# Side-chain changes in a minibinder against GlnR

The target was the HTH-type transcriptional regulator GlnR from Actinomycetes.

Target sequence: MAKISRNAPILSVTVAAELAGMHAQTVRQYDRLGLVVARRTKGGGRRYSLNDVEKLQEIQRLSQEEGVSLNGVAKIFELQEQLERAEARVERAERARARAEDEVAELRDAVEYLHDQLSRYDGRLSRVFAADMDGDVLLADRRDYQRETRRGPRVSRDVVVWRPRTLIPHTLFDD

Starting binder sequence: SERARFERLLRRLRRFVEEANGHYSDEQIQEGRRQVRALAEIAGDRIAFIALEKLLAATDKELIAELLAGAVGIFAVPASE

This is the structural model for those sequences.
């Protein structure tokens, strides 16, 4: 009793008819035609939900204000259910897409972070020790040094490789 | 809070309807109408307003009893719209 759905069959035919502004006889007719089907109590009495009352009100509006036949009303209700199901599918797909986009953004951020870390390492591996004409040692960017050495002095092949010891190539420090 | 007041009033209406068991004096009818009005004014939605209007207009005691019982059910449904 703490949670009651709008689909809960709580209303007598008399109350449902009053709320919909029609005779109880008409409400019973719509049940027999399958337009608004009542649930039954243990004693066989008809029970209607708030959603059923809304359907009754809609039938009255469509029939009286727009001149729609009862067969036409039944088709409209069927199409409305189909539309609701389609909208639910779209909503689920949109949420799934949003989650996937969030995952892509997170992965993109991670790639950018790793790229920046690798760029700093690459920058460290681009730094070389160079000696000037006085023998003073300075730290320079290898890319800048390579530009300057297009016709300049030979660069020492003793370049510090970022990866220590185990992975490495041929000319590096020994372990 | 307004929600807590509504819940208290709804419990009061439910007990009122249960104790009357479908049989209302004229004085009890007026009390039931007052209780439904208080709940409808807080709920503020279309169906609550219709239920109140029908209850106020009804003169048949059997219809009034059904509308009072129906109101308990109506107000128990969460207003999700």

All structures and effects on binding described here were computed, not measured.

## Variant 1: R46N/A76Y

In the starting binder, Arg46 of helix 3 formed a hydrogen bond with target Gln57, and Ala76 of helix 4 rested against target Ile4. With R46N/A76Y, predicted affinity worsened greatly. The variant could not be placed reliably on the target. Asparagine may have been too short to reach Gln57, or tyrosine too large beside Ile4. The starting design remained the current lead.

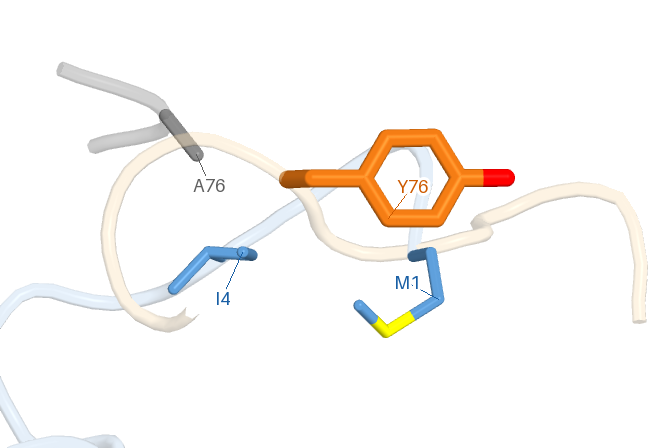
A76Y overlaid on the lead's pose near target Met1 and Ile4, with the old side chain gray, the new one orange and target residues blue. Each close-up shows one of several predicted models, with close polar atoms joined by dashes; the description keeps to bonds found in a majority of the models.

## Variant 2: A71G

Binder Ala71, in helix 4, had no persistent contact with the target. The A71G variant was expected to bind far more weakly than the current lead, and no dependable complex emerged. Contacts did not explain the loss, although the flexibility of glycine may have destabilized the helix.

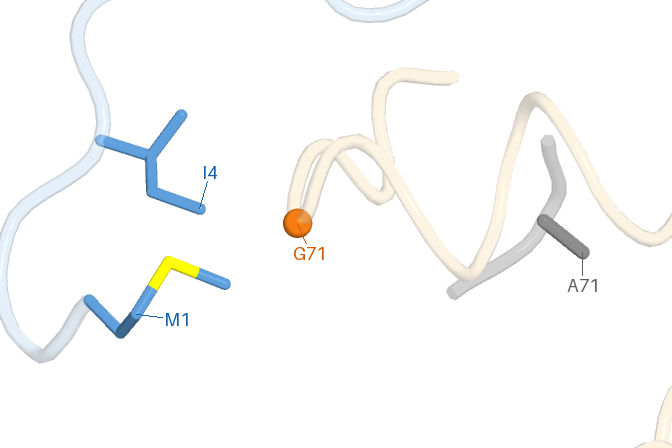
A71G overlaid on the lead's pose, with target Met1 and Ile4.

## Variant 3: R46S/L67Q

This pair replaced binder Arg46, the partner of target Gln57, and Leu67 of helix 4, which grazed target Val15 and Glu18. In the prediction, R46S/L67Q yielded a much looser binder, with no settled position on the target. Serine probably could not span the distance to Gln57, and polar glutamine may have disturbed hydrophobic packing. Neither effect was isolated.

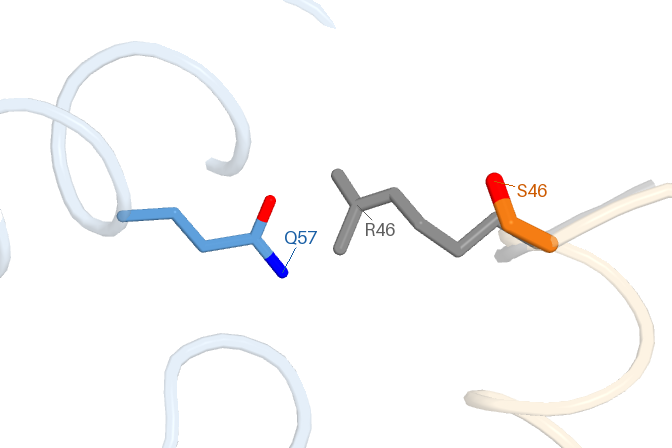
R46S overlaid on the lead's pose, with target Gln57.

## Variant 4: R46N/G70F

Asparagine again replaced the binder arginine that bonded to target Gln57, while phenylalanine replaced Gly70 of helix 4, which lightly touched target Leu11. The binder bearing R46N/G70F was predicted to engage the target far less tightly than the current lead. Its placement was uncertain. Glycine lets a helix approach another surface closely, so the ring may have obstructed docking, though losing Arg46 could also account for the result.

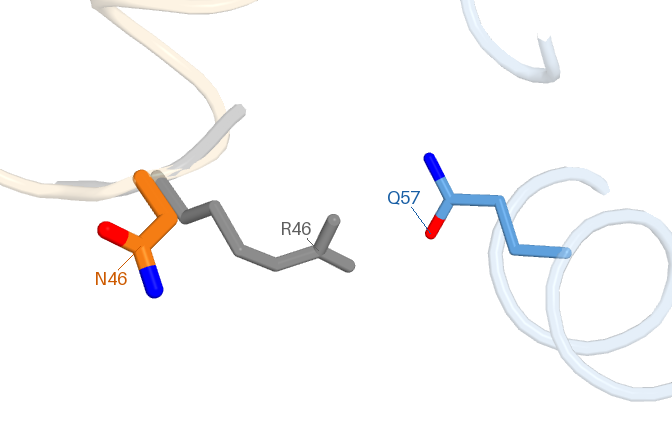
R46N overlaid on the lead's pose, with target Gln57.

## Variant 5: I50T

Binder Ile50, in helix 3, lay against target Leu19. Incorporating I50T left predicted affinity about the same. Thr50 still met Leu19, probably because threonine shares the β-branched shape of isoleucine and retains a methyl group. The change was not carried forward.

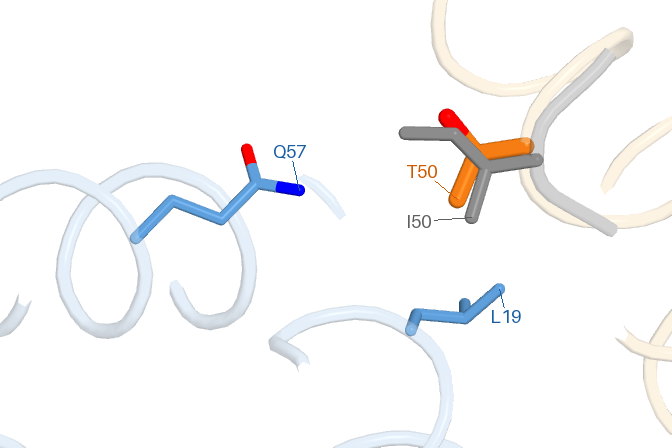
I50T with target Leu19 and Gln57.

## Variant 6: I50L/E66Y

Binder Ile50 contacted target Leu19, while Glu66 of helix 4 formed a hydrogen bond with target Ser12 and leaned on Thr14. Under I50L/E66Y, modelled binding was much worse, and no trustworthy arrangement of the chains was found. A bulky tyrosine may have been a poor substitute for a carboxylate beside these small hydroxyl-bearing residues, but leucine's different branching could also have contributed.

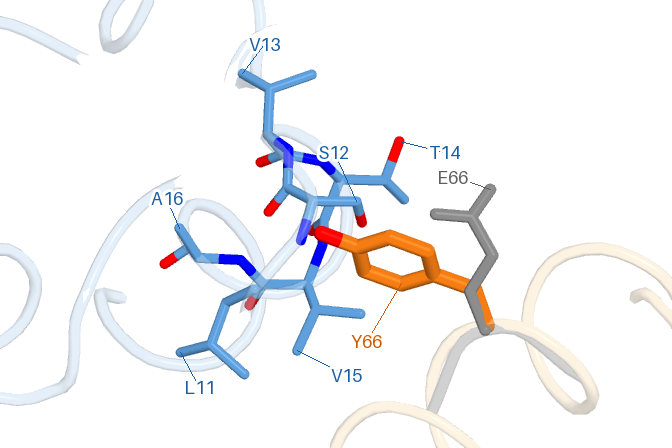
E66Y overlaid on the lead's pose, with target Leu11 through Ala16.

## Variant 7: I50T/E66K

The same binder positions, facing target Leu19 and the Ser12 and Thr14 pair, received threonine and lysine. With I50T/E66K, computed affinity worsened. Thr50 kept its contact with Leu19 and Lys66 lay against Thr14, but the hydrogen bond to Ser12 was gone. Because I50T alone had been roughly neutral, E66K was the likely cause: glutamate can accept a hydrogen bond from serine, whereas the charged amine of lysine cannot.

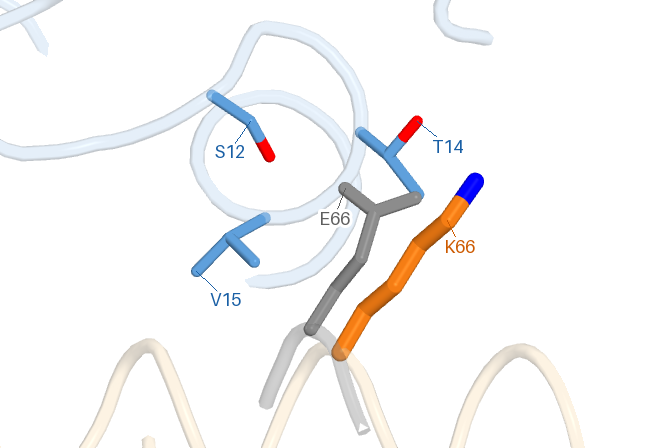
E66K with target Ser12, Thr14 and Val15.

## Variant 8: G73I

Binder Gly73, in helix 4, made only glancing contact with target Ile10. The G73I variant was expected to bind much more weakly than the current lead. Yet Ile73 pressed against target Ile10 and Leu11, and binder Ile74 gained a contact with target Leu19. These additions did not explain the loss; perhaps the larger side chain pushed the helix into a less favorable position.

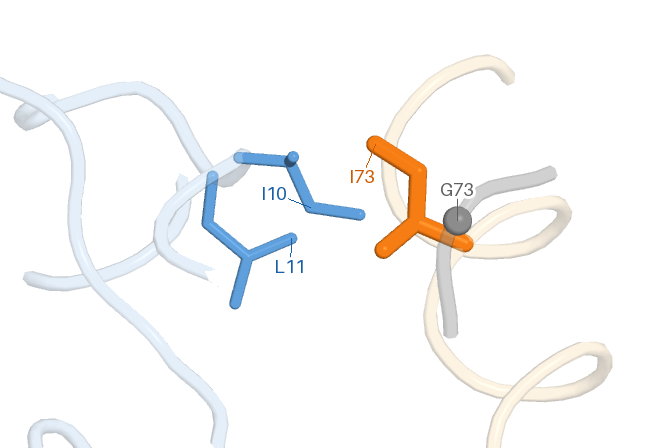
G73I with target Ile10 and Leu11.

## Variant 9: E62R

Binder Glu62, in helix 4, had no lasting partner on the target. E62R yielded a far looser binder in the model, without a well-defined docking geometry. No lost contact accounted for this. Reversing the charge may have upset electrostatic interactions within the binder.

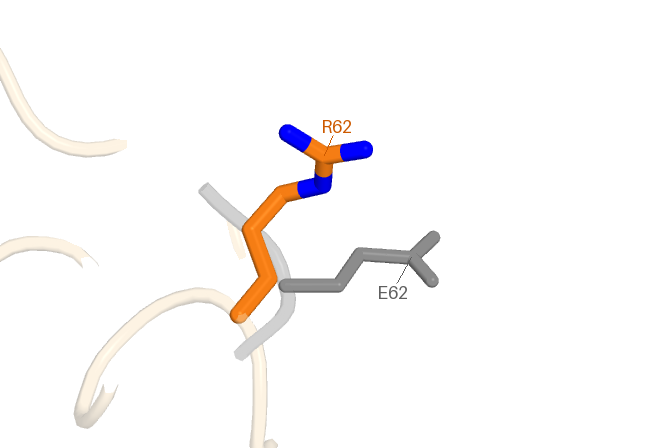
E62R overlaid on the lead's pose, with no target residue close enough to be drawn.

## Variant 10: E81I

Glu81, in the loop at the binder's C-terminus, made no consistent target contact. The binder bearing E81I was predicted to engage the target much less tightly than the current lead, which was still the starting design. Its placement was unresolved, and contacts offered no explanation. A hydrophobic side chain may have been unsuited to this probably exposed position.

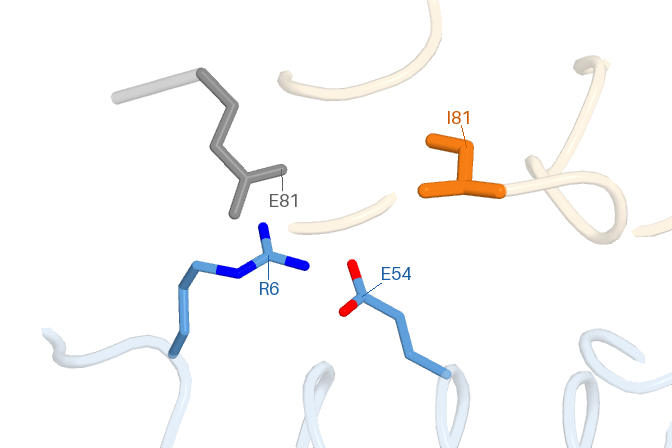
E81I overlaid on the lead's pose, with target Arg6 and Glu54.

## Variant 11: A51L/E81Q

Binder Ala51, in helix 3, only just reached target Leu19, and the terminal Glu81 had no regular partner. Incorporating A51L/E81Q boosted predicted affinity. Leu51 now nestled against Leu19, whereas Gln81 formed no stable contact. Fuller hydrophobic packing was the likelier reason, although removal of the charge at position 81 was not tested separately. This variant became the current lead, and both changes were carried forward.

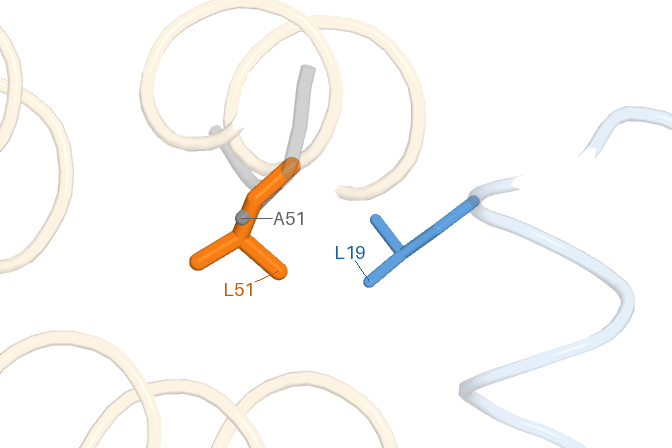
A51L with target Leu19.

## Variant 12: L63N/I74G

In helix 4 of the new lead, Leu63 lay against target Glu18, and Ile74 against target Leu11 and Leu50. Under L63N/I74G, predicted binding was far worse, and the complex could not be modelled with confidence. Both changes removed nonpolar surface from the interface, and glycine may also have loosened the helix. Either could have been responsible.

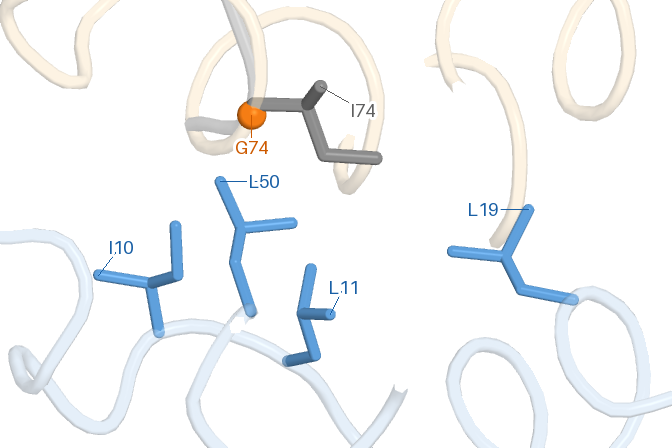
I74G overlaid on the lead's pose, with target Ile10, Leu11, Leu19 and Leu50.

## Variant 13: L51A/E66T

Binder Leu51, which contacted target Leu19, reverted to alanine, and threonine replaced Glu66, the partner of target Ser12 and Thr14. With L51A/E66T, computed affinity fell sharply, leaving no clear binding mode. The reversion presumably gave up packing at Leu19, while threonine may have been too short to reach Ser12.

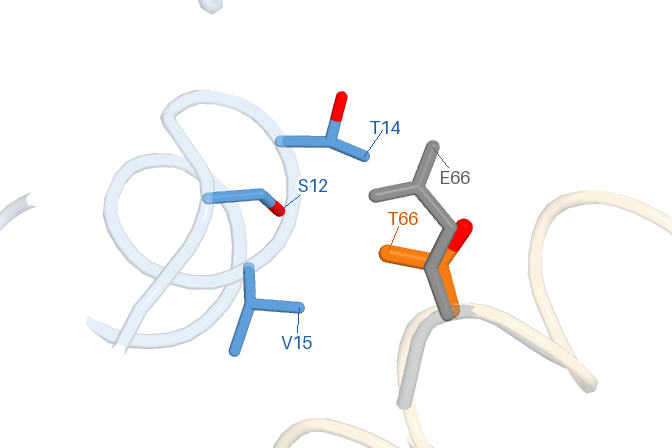
E66T overlaid on the lead's pose, with target Ser12, Thr14 and Val15.

## Variant 14: L51I/G70F

Binder Leu51 sat against target Leu19, and binder Gly70 brushed target Leu11. The L51I/G70F variant was expected to bind far more weakly than the current lead, and its orientation on the target was doubtful. Both variants containing Phe70 had thus fared badly, suggesting too little room near Leu11. Each carried a second change, however, so the ring was not proven responsible.

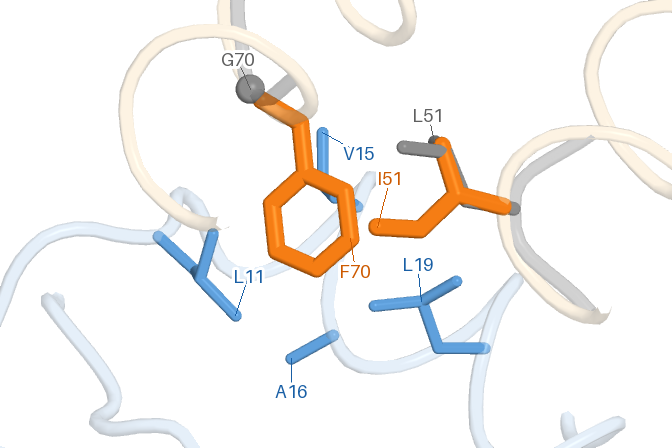
G70F and L51I overlaid on the lead's pose, with target Leu11, Val15, Ala16 and Leu19.

## Variant 15: P78L

Binder Pro78, near the end of helix 4, skimmed target Lys3 and Ile4. Applied to the current lead, P78L yielded a binder predicted to be tighter, and the change was kept. Leu78 itself made only light contact with target Arg6 and Leu50. Nearby, however, binder Ser80 gained contacts with target Lys3 and Ile4, including a hydrogen bond to the Ile4 backbone. Proline restricts the main chain and lacks an amide hydrogen, so its removal probably let the helix end settle against the target's N-terminal loop.

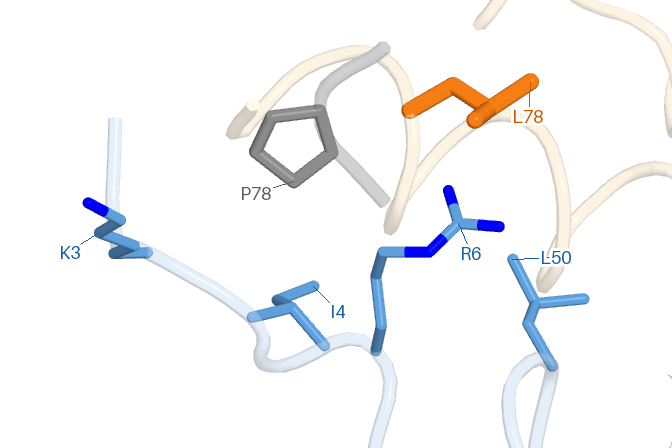
P78L with target Lys3, Ile4, Arg6 and Leu50.

## The design with A51L/P78L/E81Q

The best design overall combined A51L/P78L/E81Q and was predicted to bind far better than the starting binder.

Final sequence: SERARFERLLRRLRRFVEEANGHYSDEQIQEGRRQVRALAEIAGDRIAFILLEKLLAATDKELIAELLAGAVGIFAVLASQ

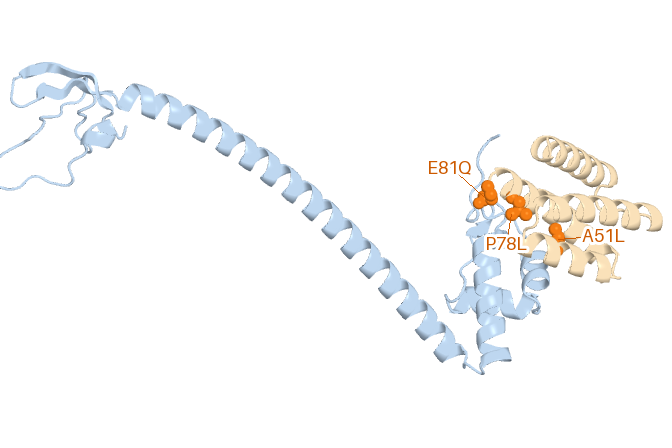
The final complex, with the target pale blue, the binder pale orange and side chains that differ from the start as orange spheres.

In the confidently modelled final complex, binder Ile47, Ile50 and Leu51 gathered around target Leu19. Binder Ile74 met target Leu11 and Leu50, and binder Val77 met target Ile4, Arg6 and Leu50. Binder Lys54, Leu63 and Leu67 flanked target Glu18. The predictions favored a largely aliphatic face here, with leucine at position 51 and either isoleucine or threonine at 50.

Around that face, they favored long polar side chains on the binder: Arg46 to reach target Gln57, and Glu66 to bond with target Ser12. At the C-terminus, they favored leucine over proline at 78, followed by polar residues. Binder Ser80 and Gln81 both formed hydrogen bonds with the backbone of target Ile4 in the final model.

The predictions disfavored isoleucine at binder positions 73 and 81, glycine at 71 and arginine at 62, even though the original residues made little or no target contact. On the weaker evidence of paired changes, they also favored keeping Gly70 and Ala76 small and leaving Arg46, Leu63, Glu66, Leu67 and Ile74 in place.